# A nanobody interface with a DUF1292 protein

The target was a DUF1292 domain-containing protein from Bacillales.

Target sequence: MSIPLELDGAKVLKYTKNDTTKQLSLMVFEEEDGSTNEVPITALAIAQYDKDDRYYLFLCDQDWEVQNDYLLDSIEECISFAEDFGIFNEDWSER

Starting nanobody, numbered sequentially like the target: QVQLQESGGGLVQAGGSLRLSCATSTHLSDIKIVAWFRQAPGKEREFVAVLFIRSGITDYANSVKNRFTISRDNAKNTVYLQMNSLKPEDTAVYYCAASSLPIFGYPDPYFKNWGQGTQVTVSS

Computed backbone of the complex, before any changes:
Amino acid sequence: MSIPLELDGAKVLKYTKNDTTKQLSLMVFEEEDGSTNEVPITALAIAQYDKDDRYYLFLCDQDWEVQNDYLLDSIEECISFAEDFGIFNEDWSER
Amino acid sequence: QVQLQESGGGLVQAGGSLRLSCATSTHLSDIKIVAWFRQAPGKEREFVAVLFIRSGITDYANSVKNRFTISRDNAKNTVYLQMNSLKPEDTAVYYCAASSLPIFGYPDPYFKNWGQGTQVTVSS
Repeated sequence: MSIPLELDGAKVLKYTKNDTTKQLSLMVFEEEDGSTNEVPITALAIAQYDKDDRYYLFLCDQDWEVQNDYLLDSIEECISFAEDFGIFNEDWSER
Repeated sequence: QVQLQESGGGLVQAGGSLRLSCATSTHLSDIKIVAWFRQAPGKEREFVAVLFIRSGITDYANSVKNRFTISRDNAKNTVYLQMNSLKPEDTAVYYCAASSLPIFGYPDPYFKNWGQGTQVTVSS
């Protein structure tokens, strides 16, 4: 699935492959009936809002919906943090 | 096969501070995250704080932001939870847990490696 130009209103600068066969992280929600709902994280993106000098690392599901985010001071910090998810330099594509 | 052991729990007056320790049996580079959870009587276990081992990035539950700090000692395979400005509602058994996959939200039972827990009691 192609990544949108923007995620949550932020311009995408870098992104990974969105591969549903490679789970990077997991979001887990408890439903009101006591069951759990799981949302696998299958892609990361680095994005920036207009007039912001900081960068978001977005954690995305298979549909490029942002499920979690971290605001960092630089692209280099975003790339470094992505290694905690098993994403390394060769995994990034430029927009 | 990560084995975890918490220590540092006890009784403390409201407004006080306490530091919990989580010693790990293996080198921290073999895991992705260490997290603290807590369980109050009659409640479900809830997320408190997480440390991402490689980057050092941390995150916190809203109820403890600006009061609790998760950290590690690079020379010891130990993760800490510094708890300041303690309130009676912080009373719980505190658990540390480790995972080779970052997990967010409601993590029980998705974490496979848990400590036995340490009791924290905050009196008014």

All structures and outcomes here were computed from a model, so they are plausible predictions untested by measurement.

## CDR3 and the target strands

Trial 1 made F104L in CDR3. Binder Phe104 lay against target Met27, Leu59, Tyr70 and Phe85, with backbone hydrogen bonds to Leu26 and Val28. Predicted affinity was essentially unchanged, and the starting design remained the baseline, the best design so far. Leucine lost the Tyr70 contact but kept the rest, suggesting that an aromatic ring was dispensable.

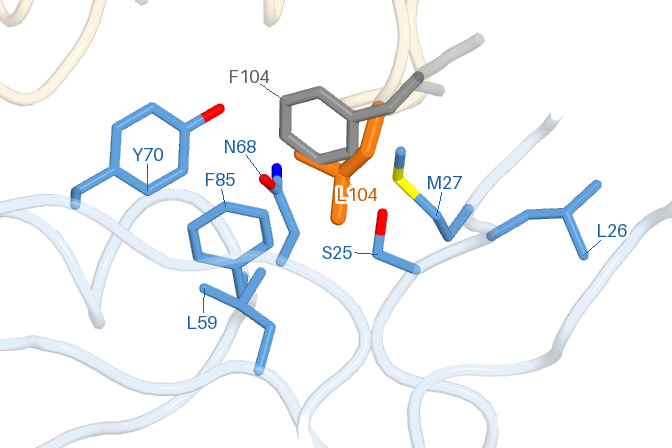
F104L near target Met27, Leu59 and Phe85, with the old side chain gray, the new one orange and target residues blue. Only one of the repeated predictions is pictured each time, with dashes for its possible hydrogen bonds; the text goes by what most predictions agree on, which may be fewer bonds.

Trial 2 tested P102K+F104L. Binder Pro102 touched target Phe85 and made backbone hydrogen bonds to Ser25 and Leu26. The calculation disfavored the pair and gave no reliable binding geometry. Since F104L alone was neutral, lysine was the likely cause, perhaps because it was flexible and charged where proline was rigid and nonpolar.

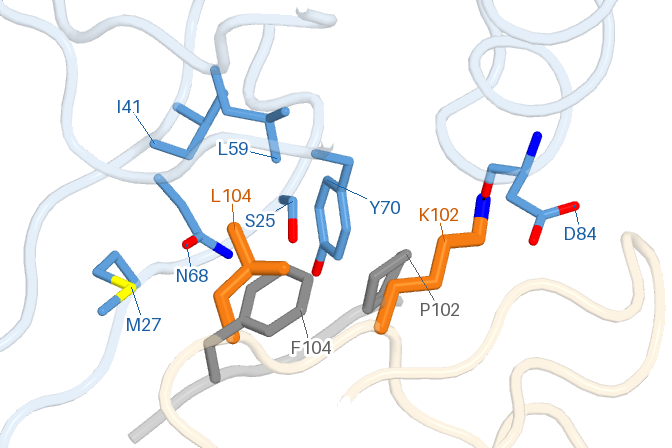
P102K+F104L near target Ser25, Met27 and Asp84.

Trial 3, P102G+G105Y, replaced the same proline along with binder Gly105, which grazed target Val28. Predicted affinity fell sharply, and the binder could not be placed with confidence. A looser loop or crowding by tyrosine could have been responsible.

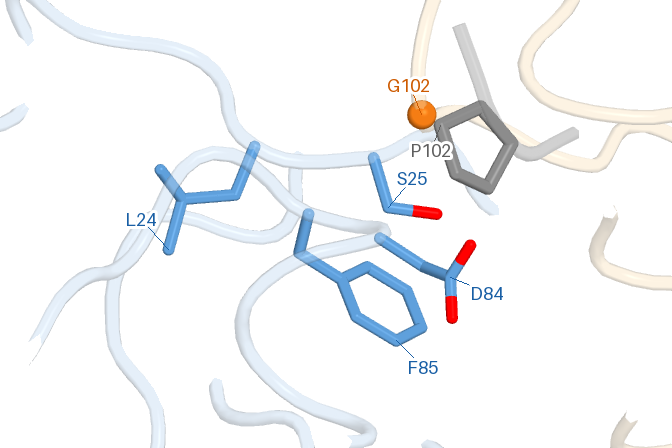
P102G, overlaid on the earlier design's pose, near target Ser25 and Phe85.

## CDR2 and CDR3 across the helix and strands

Trial 4 made F52W in CDR2, where binder Phe52 touched Phe81 and Asp84 of the target helix. Predicted affinity rose greatly, and this became the baseline. Tryptophan kept both contacts and reached target Phe85, while binder Arg54 gained a salt bridge to target Asp84. The larger ring probably covered the helix's hydrophobic face more fully.

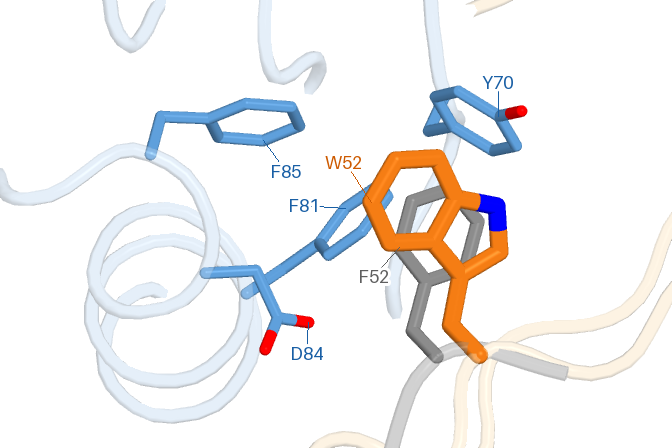
F52W beside target Phe81, Asp84 and Phe85.

Trial 5 tested I57V+F104S. In this baseline, CDR2's Ile57 touched target Tyr70, Leu72 and Phe81, while binder Phe104 occupied its hydrophobic patch. The pair was disfavored by the calculation. Valine lost target Leu72; serine hydrogen-bonded to target Asn68 but retained packing only with Met27. The new bond probably could not repay the lost nonpolar contact.

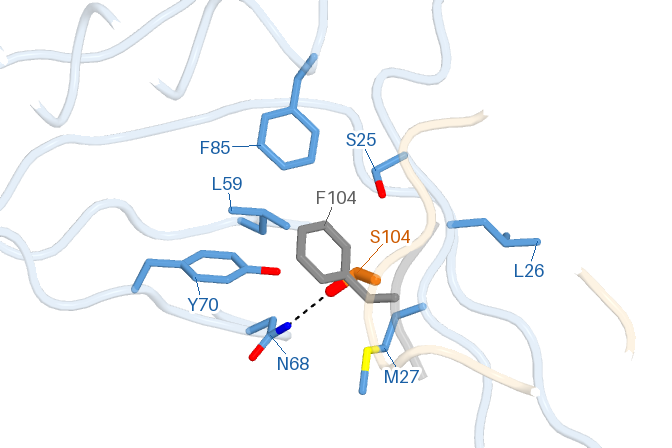
F104S near target Met27, Leu59 and Asn68.

Trial 6 made R54K+Y110F. CDR2's Arg54 formed salt bridges with target Glu83 and Asp84 and a hydrogen bond to Ser80's backbone. CDR3's Tyr110 touched target Leu26 and hydrogen-bonded to Glu38. Predicted affinity fell steeply. Lysine kept only the Glu83 bridge, and phenylalanine only the Leu26 contact. Both conservative substitutions removed polar interactions, and either loss may have mattered.

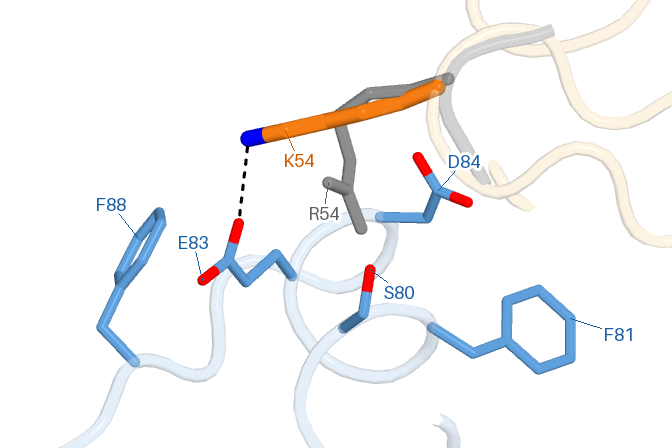
R54K beside target Ser80, Glu83 and Asp84.

Trial 7 made L101F in CDR3, where Leu101 had no consistent target contact in the baseline. Predicted affinity fell. Phenylalanine reached target Ser25 and Leu26, and other CDR3 residues also gained packing, so the contacts did not explain the result.

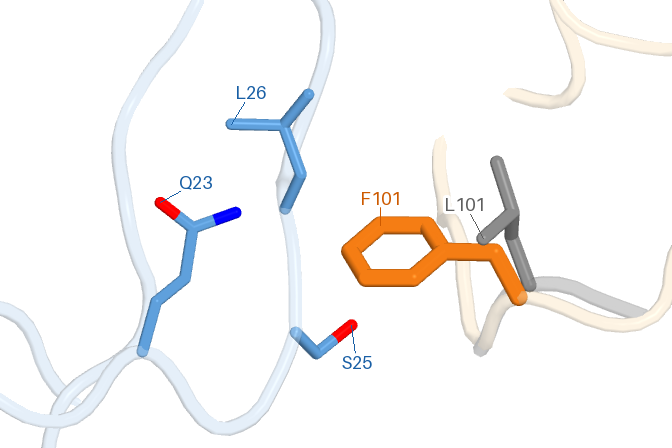
L101F near target Gln23, Ser25 and Leu26.

## Around target Tyr70 and Phe81

Trial 8 tested I57S+D59T in CDR2. Binder Ile57 rested against target Tyr70, Leu72 and Phe81, and binder Asp59 hydrogen-bonded to that tyrosine. The calculation strongly disfavored the pair, leaving the binding mode uncertain. These small polar side chains may have sacrificed the packing, the hydrogen bond or both.

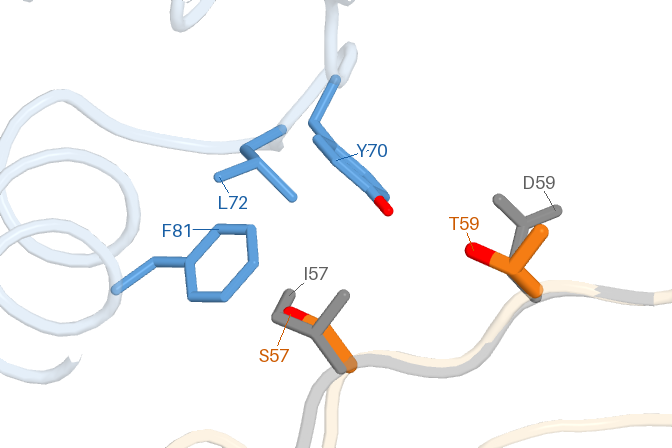
I57S+D59T, overlaid on the earlier design's pose, near target Tyr70, Leu72 and Phe81.

Trial 9 made S55Y+F104Y. CDR2's Ser55 touched target Phe81 and hydrogen-bonded to Asp84; binder Phe104's partners included target Met27, Leu59 and Phe85. A large fall in predicted affinity followed, with no dependable model of the complex. Bulk at position 55 or a buried hydroxyl at 104 could have been costly.

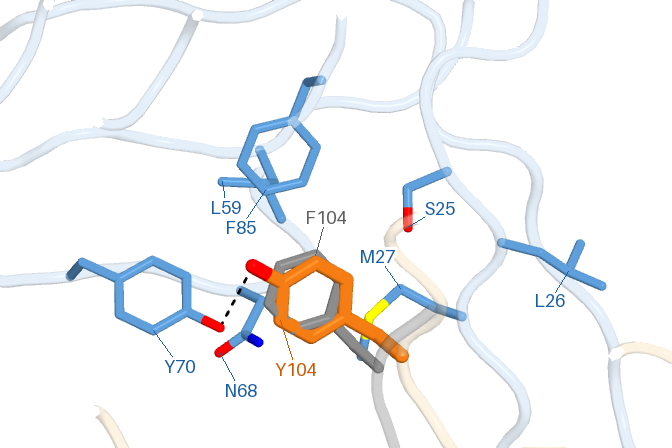
F104Y near target Met27, Leu59 and Tyr70.

Trial 10, I57L+Y106Q, changed two binder residues that met target Tyr70: Ile57 through packing and CDR3's Tyr106 through a hydrogen bond. It was heavily disfavored by the calculation, and the new contacts could not be established. Altered branching or loss of the aromatic ring might have spoiled the fit.

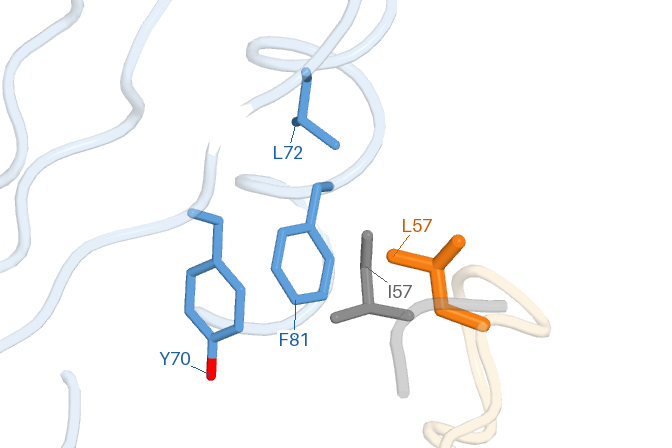
I57L beside target Tyr70, Leu72 and Phe81.

Trial 11, D59F+Y106R, replaced binder Asp59 and Tyr106, both hydrogen-bond partners of target Tyr70. Predicted affinity fell markedly, and no trustworthy arrangement emerged. Disrupted bonding around Tyr70 was a plausible cause, though the substitutions' effects could not be separated.

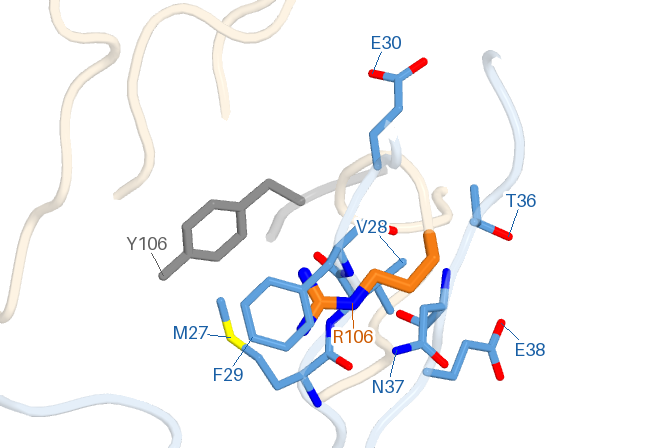
Y106R, overlaid on the earlier design's pose, near target Val28, Glu30 and Glu38.

Trial 12 made Y106E alone, again replacing a hydrogen-bond partner of target Tyr70. The calculation strongly disfavored it. Glu106 made a backbone hydrogen bond with target Val28, but Tyr70 lost its bonds to binder positions 59 and 106 and its packing with binder Phe104. Tyr106 probably helped organize this region, and added negative charge may also have suited the acidic target poorly.

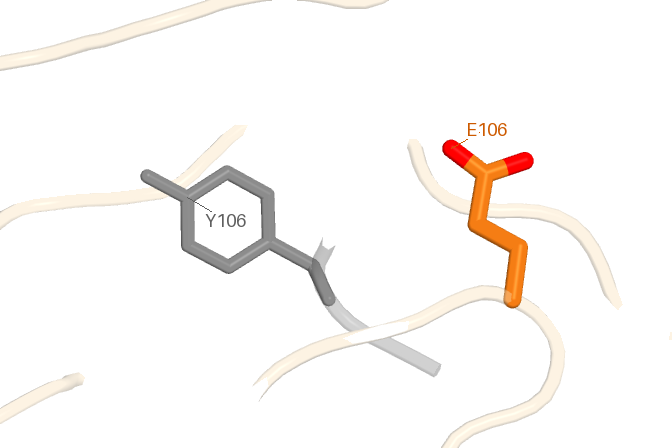
Y106E, with the old binder overlaid on the new pose and no target residue near enough to draw.

## Nonpolar contacts of both loops

Trial 13 made I103Q in CDR3, where Ile103 only brushed target Ser25 and Leu26. Predicted affinity fell substantially. Glutamine made the same glancing contacts, which left the result unexplained; the branched isoleucine may have supported the loop's shape.

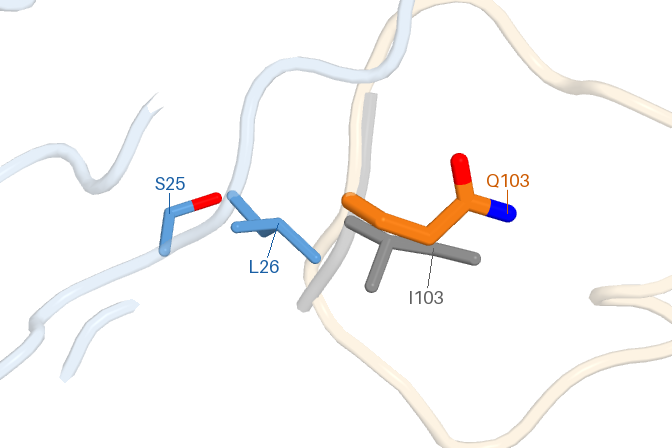
I103Q near target Ser25 and Leu26.

Trial 14 tested L101F+F104L. Binder Leu101 lacked a stable contact, while Phe104 touched target Ser25, Met27, Leu59, Tyr70, Phe81 and Phe85. The pair was favored by the calculation and joined F52W in the baseline. Phe101 lay against target Ser25 and Leu26, and binder Ile103 gained packing with Leu26. Leu104 kept the backbone bonds and the contacts with target Met27, Leu59 and Phe85. L101F alone had been disfavored, and F104L had been neutral in the starting design, so the smaller residue at 104 may have let the loop accommodate a ring at 101.

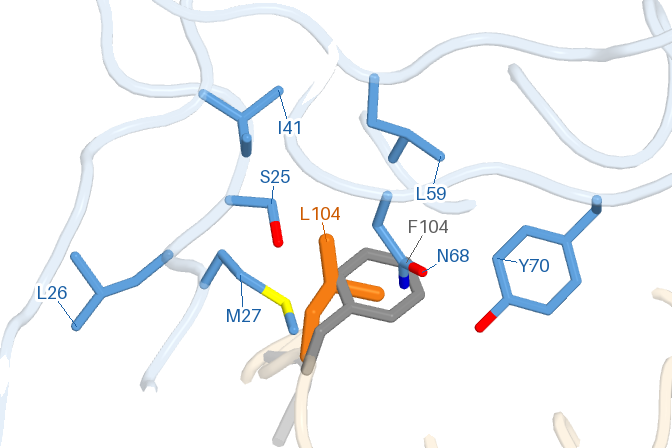
F104L near target Leu26, Met27 and Leu59.

Trial 15 made W52F+I57T. Binder Trp52 touched target Phe81, Asp84 and Phe85, and binder Ile57 now touched target Tyr70 and Phe81. Predicted affinity held about level, and the baseline stayed. Phenylalanine retained tryptophan's partners, threonine lost Tyr70, and binder Arg54 and Ser55 gained backbone hydrogen bonds to target Asp84. CDR2 seemed to have found a comparable fit.

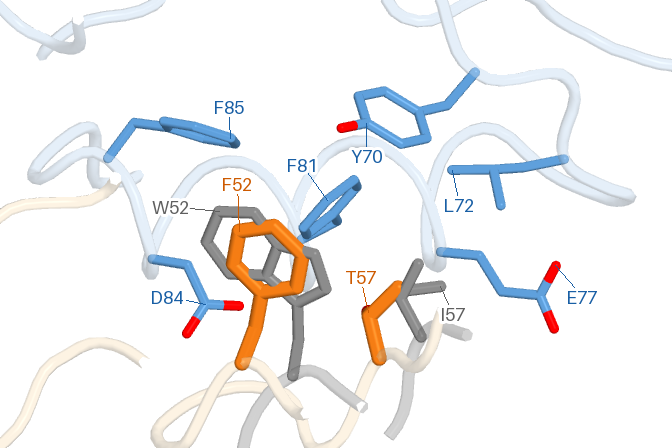
W52F+I57T near target Tyr70, Phe81, Asp84 and Phe85.

Trial 16 tested L104N+G105A. Binder Leu104 sat against target Met27, Leu59 and Phe85, while binder Gly105 skimmed target Met27 and Val28. The pair was strongly disfavored by the calculation. Asparagine hydrogen-bonded to target Asn68 and Tyr70 but lost Phe85 and the backbone bond to Val28; alanine touched Met27. As with serine, polar bonds seemed a poor exchange for hydrophobic packing, although alanine might also have strained the loop.

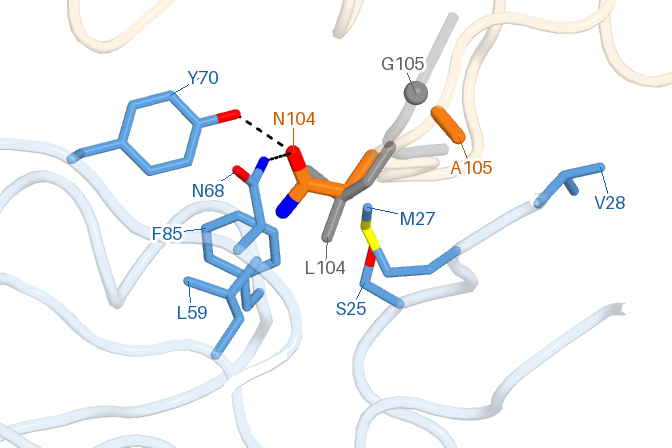
L104N+G105A near target Met27, Asn68 and Tyr70.

Trial 17 made I57T alone, where binder Ile57 met target Tyr70 and Phe81. Predicted affinity fell sharply. Threonine kept only Phe81, and CDR2's hydrogen bonds shifted much as in trial 15. Threonine was thus tolerated with Phe52 but not with Trp52. The contacts did not clearly explain this, though the smaller ring may have allowed more adjustment.

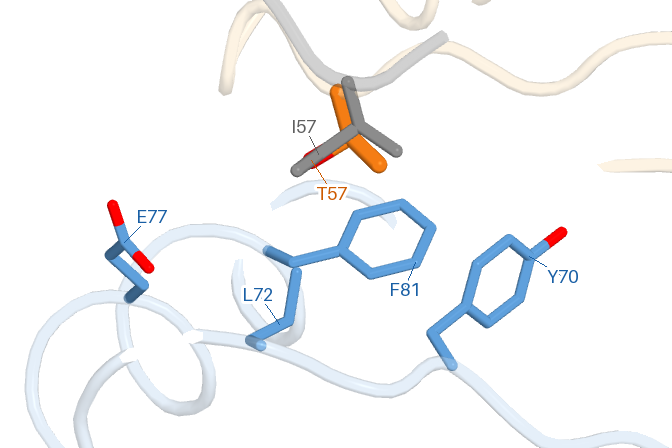
I57T beside target Tyr70, Leu72 and Phe81.

## The whole interface

The best design came from trial 14 and carried F52W+L101F+F104L. Its interface was modelled with confidence, and its predicted affinity was far above that of the start.

Final sequence: QVQLQESGGGLVQAGGSLRLSCATSTHLSDIKIVAWFRQAPGKEREFVAVLWIRSGITDYANSVKNRFTISRDNAKNTVYLQMNSLKPEDTAVYYCAASSFPILGYPDPYFKNWGQGTQVTVSS

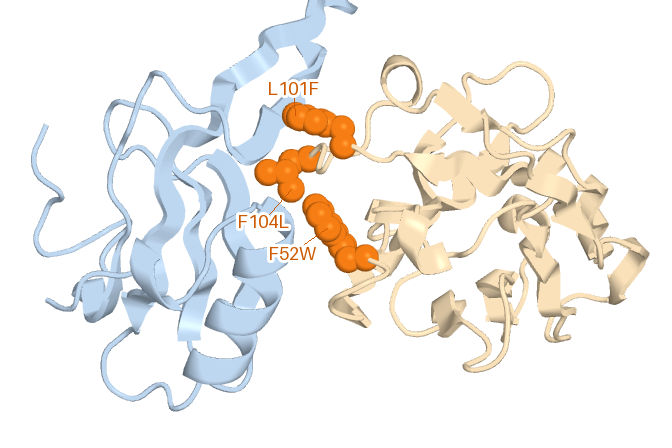
The final complex, with the target pale blue, the binder pale orange and the side chains of F52W+L101F+F104L as orange spheres.

At the target helix, the predictions favored an aromatic residue at binder position 52, with tryptophan in the best design, covering target Phe81 and Phe85. Binder Arg54 and Ser55 supplied polar partners for the helix's acidic residues, and binder Ile57 gave nonpolar contact with target Tyr70 and Phe81.

Along the strands, they favored a hydrophobic residue at binder position 104, its backbone paired with target Leu26 and Val28. Around it, they favored keeping the binder's rigid Pro102, nonpolar Ile103 and small Gly105, with Tyr106 and Tyr110 hydrogen-bonding to target Tyr70 and Glu38, respectively.

The predictions argued against glutamine at binder position 103 and glutamate at 106 and, on evidence from paired substitutions only, against polar residues at 104 or changes at 54, 55, 59, 102, 105 and 110. They also favored choosing neighbors together: Phe101 with Leu104, and Ile57 with Trp52.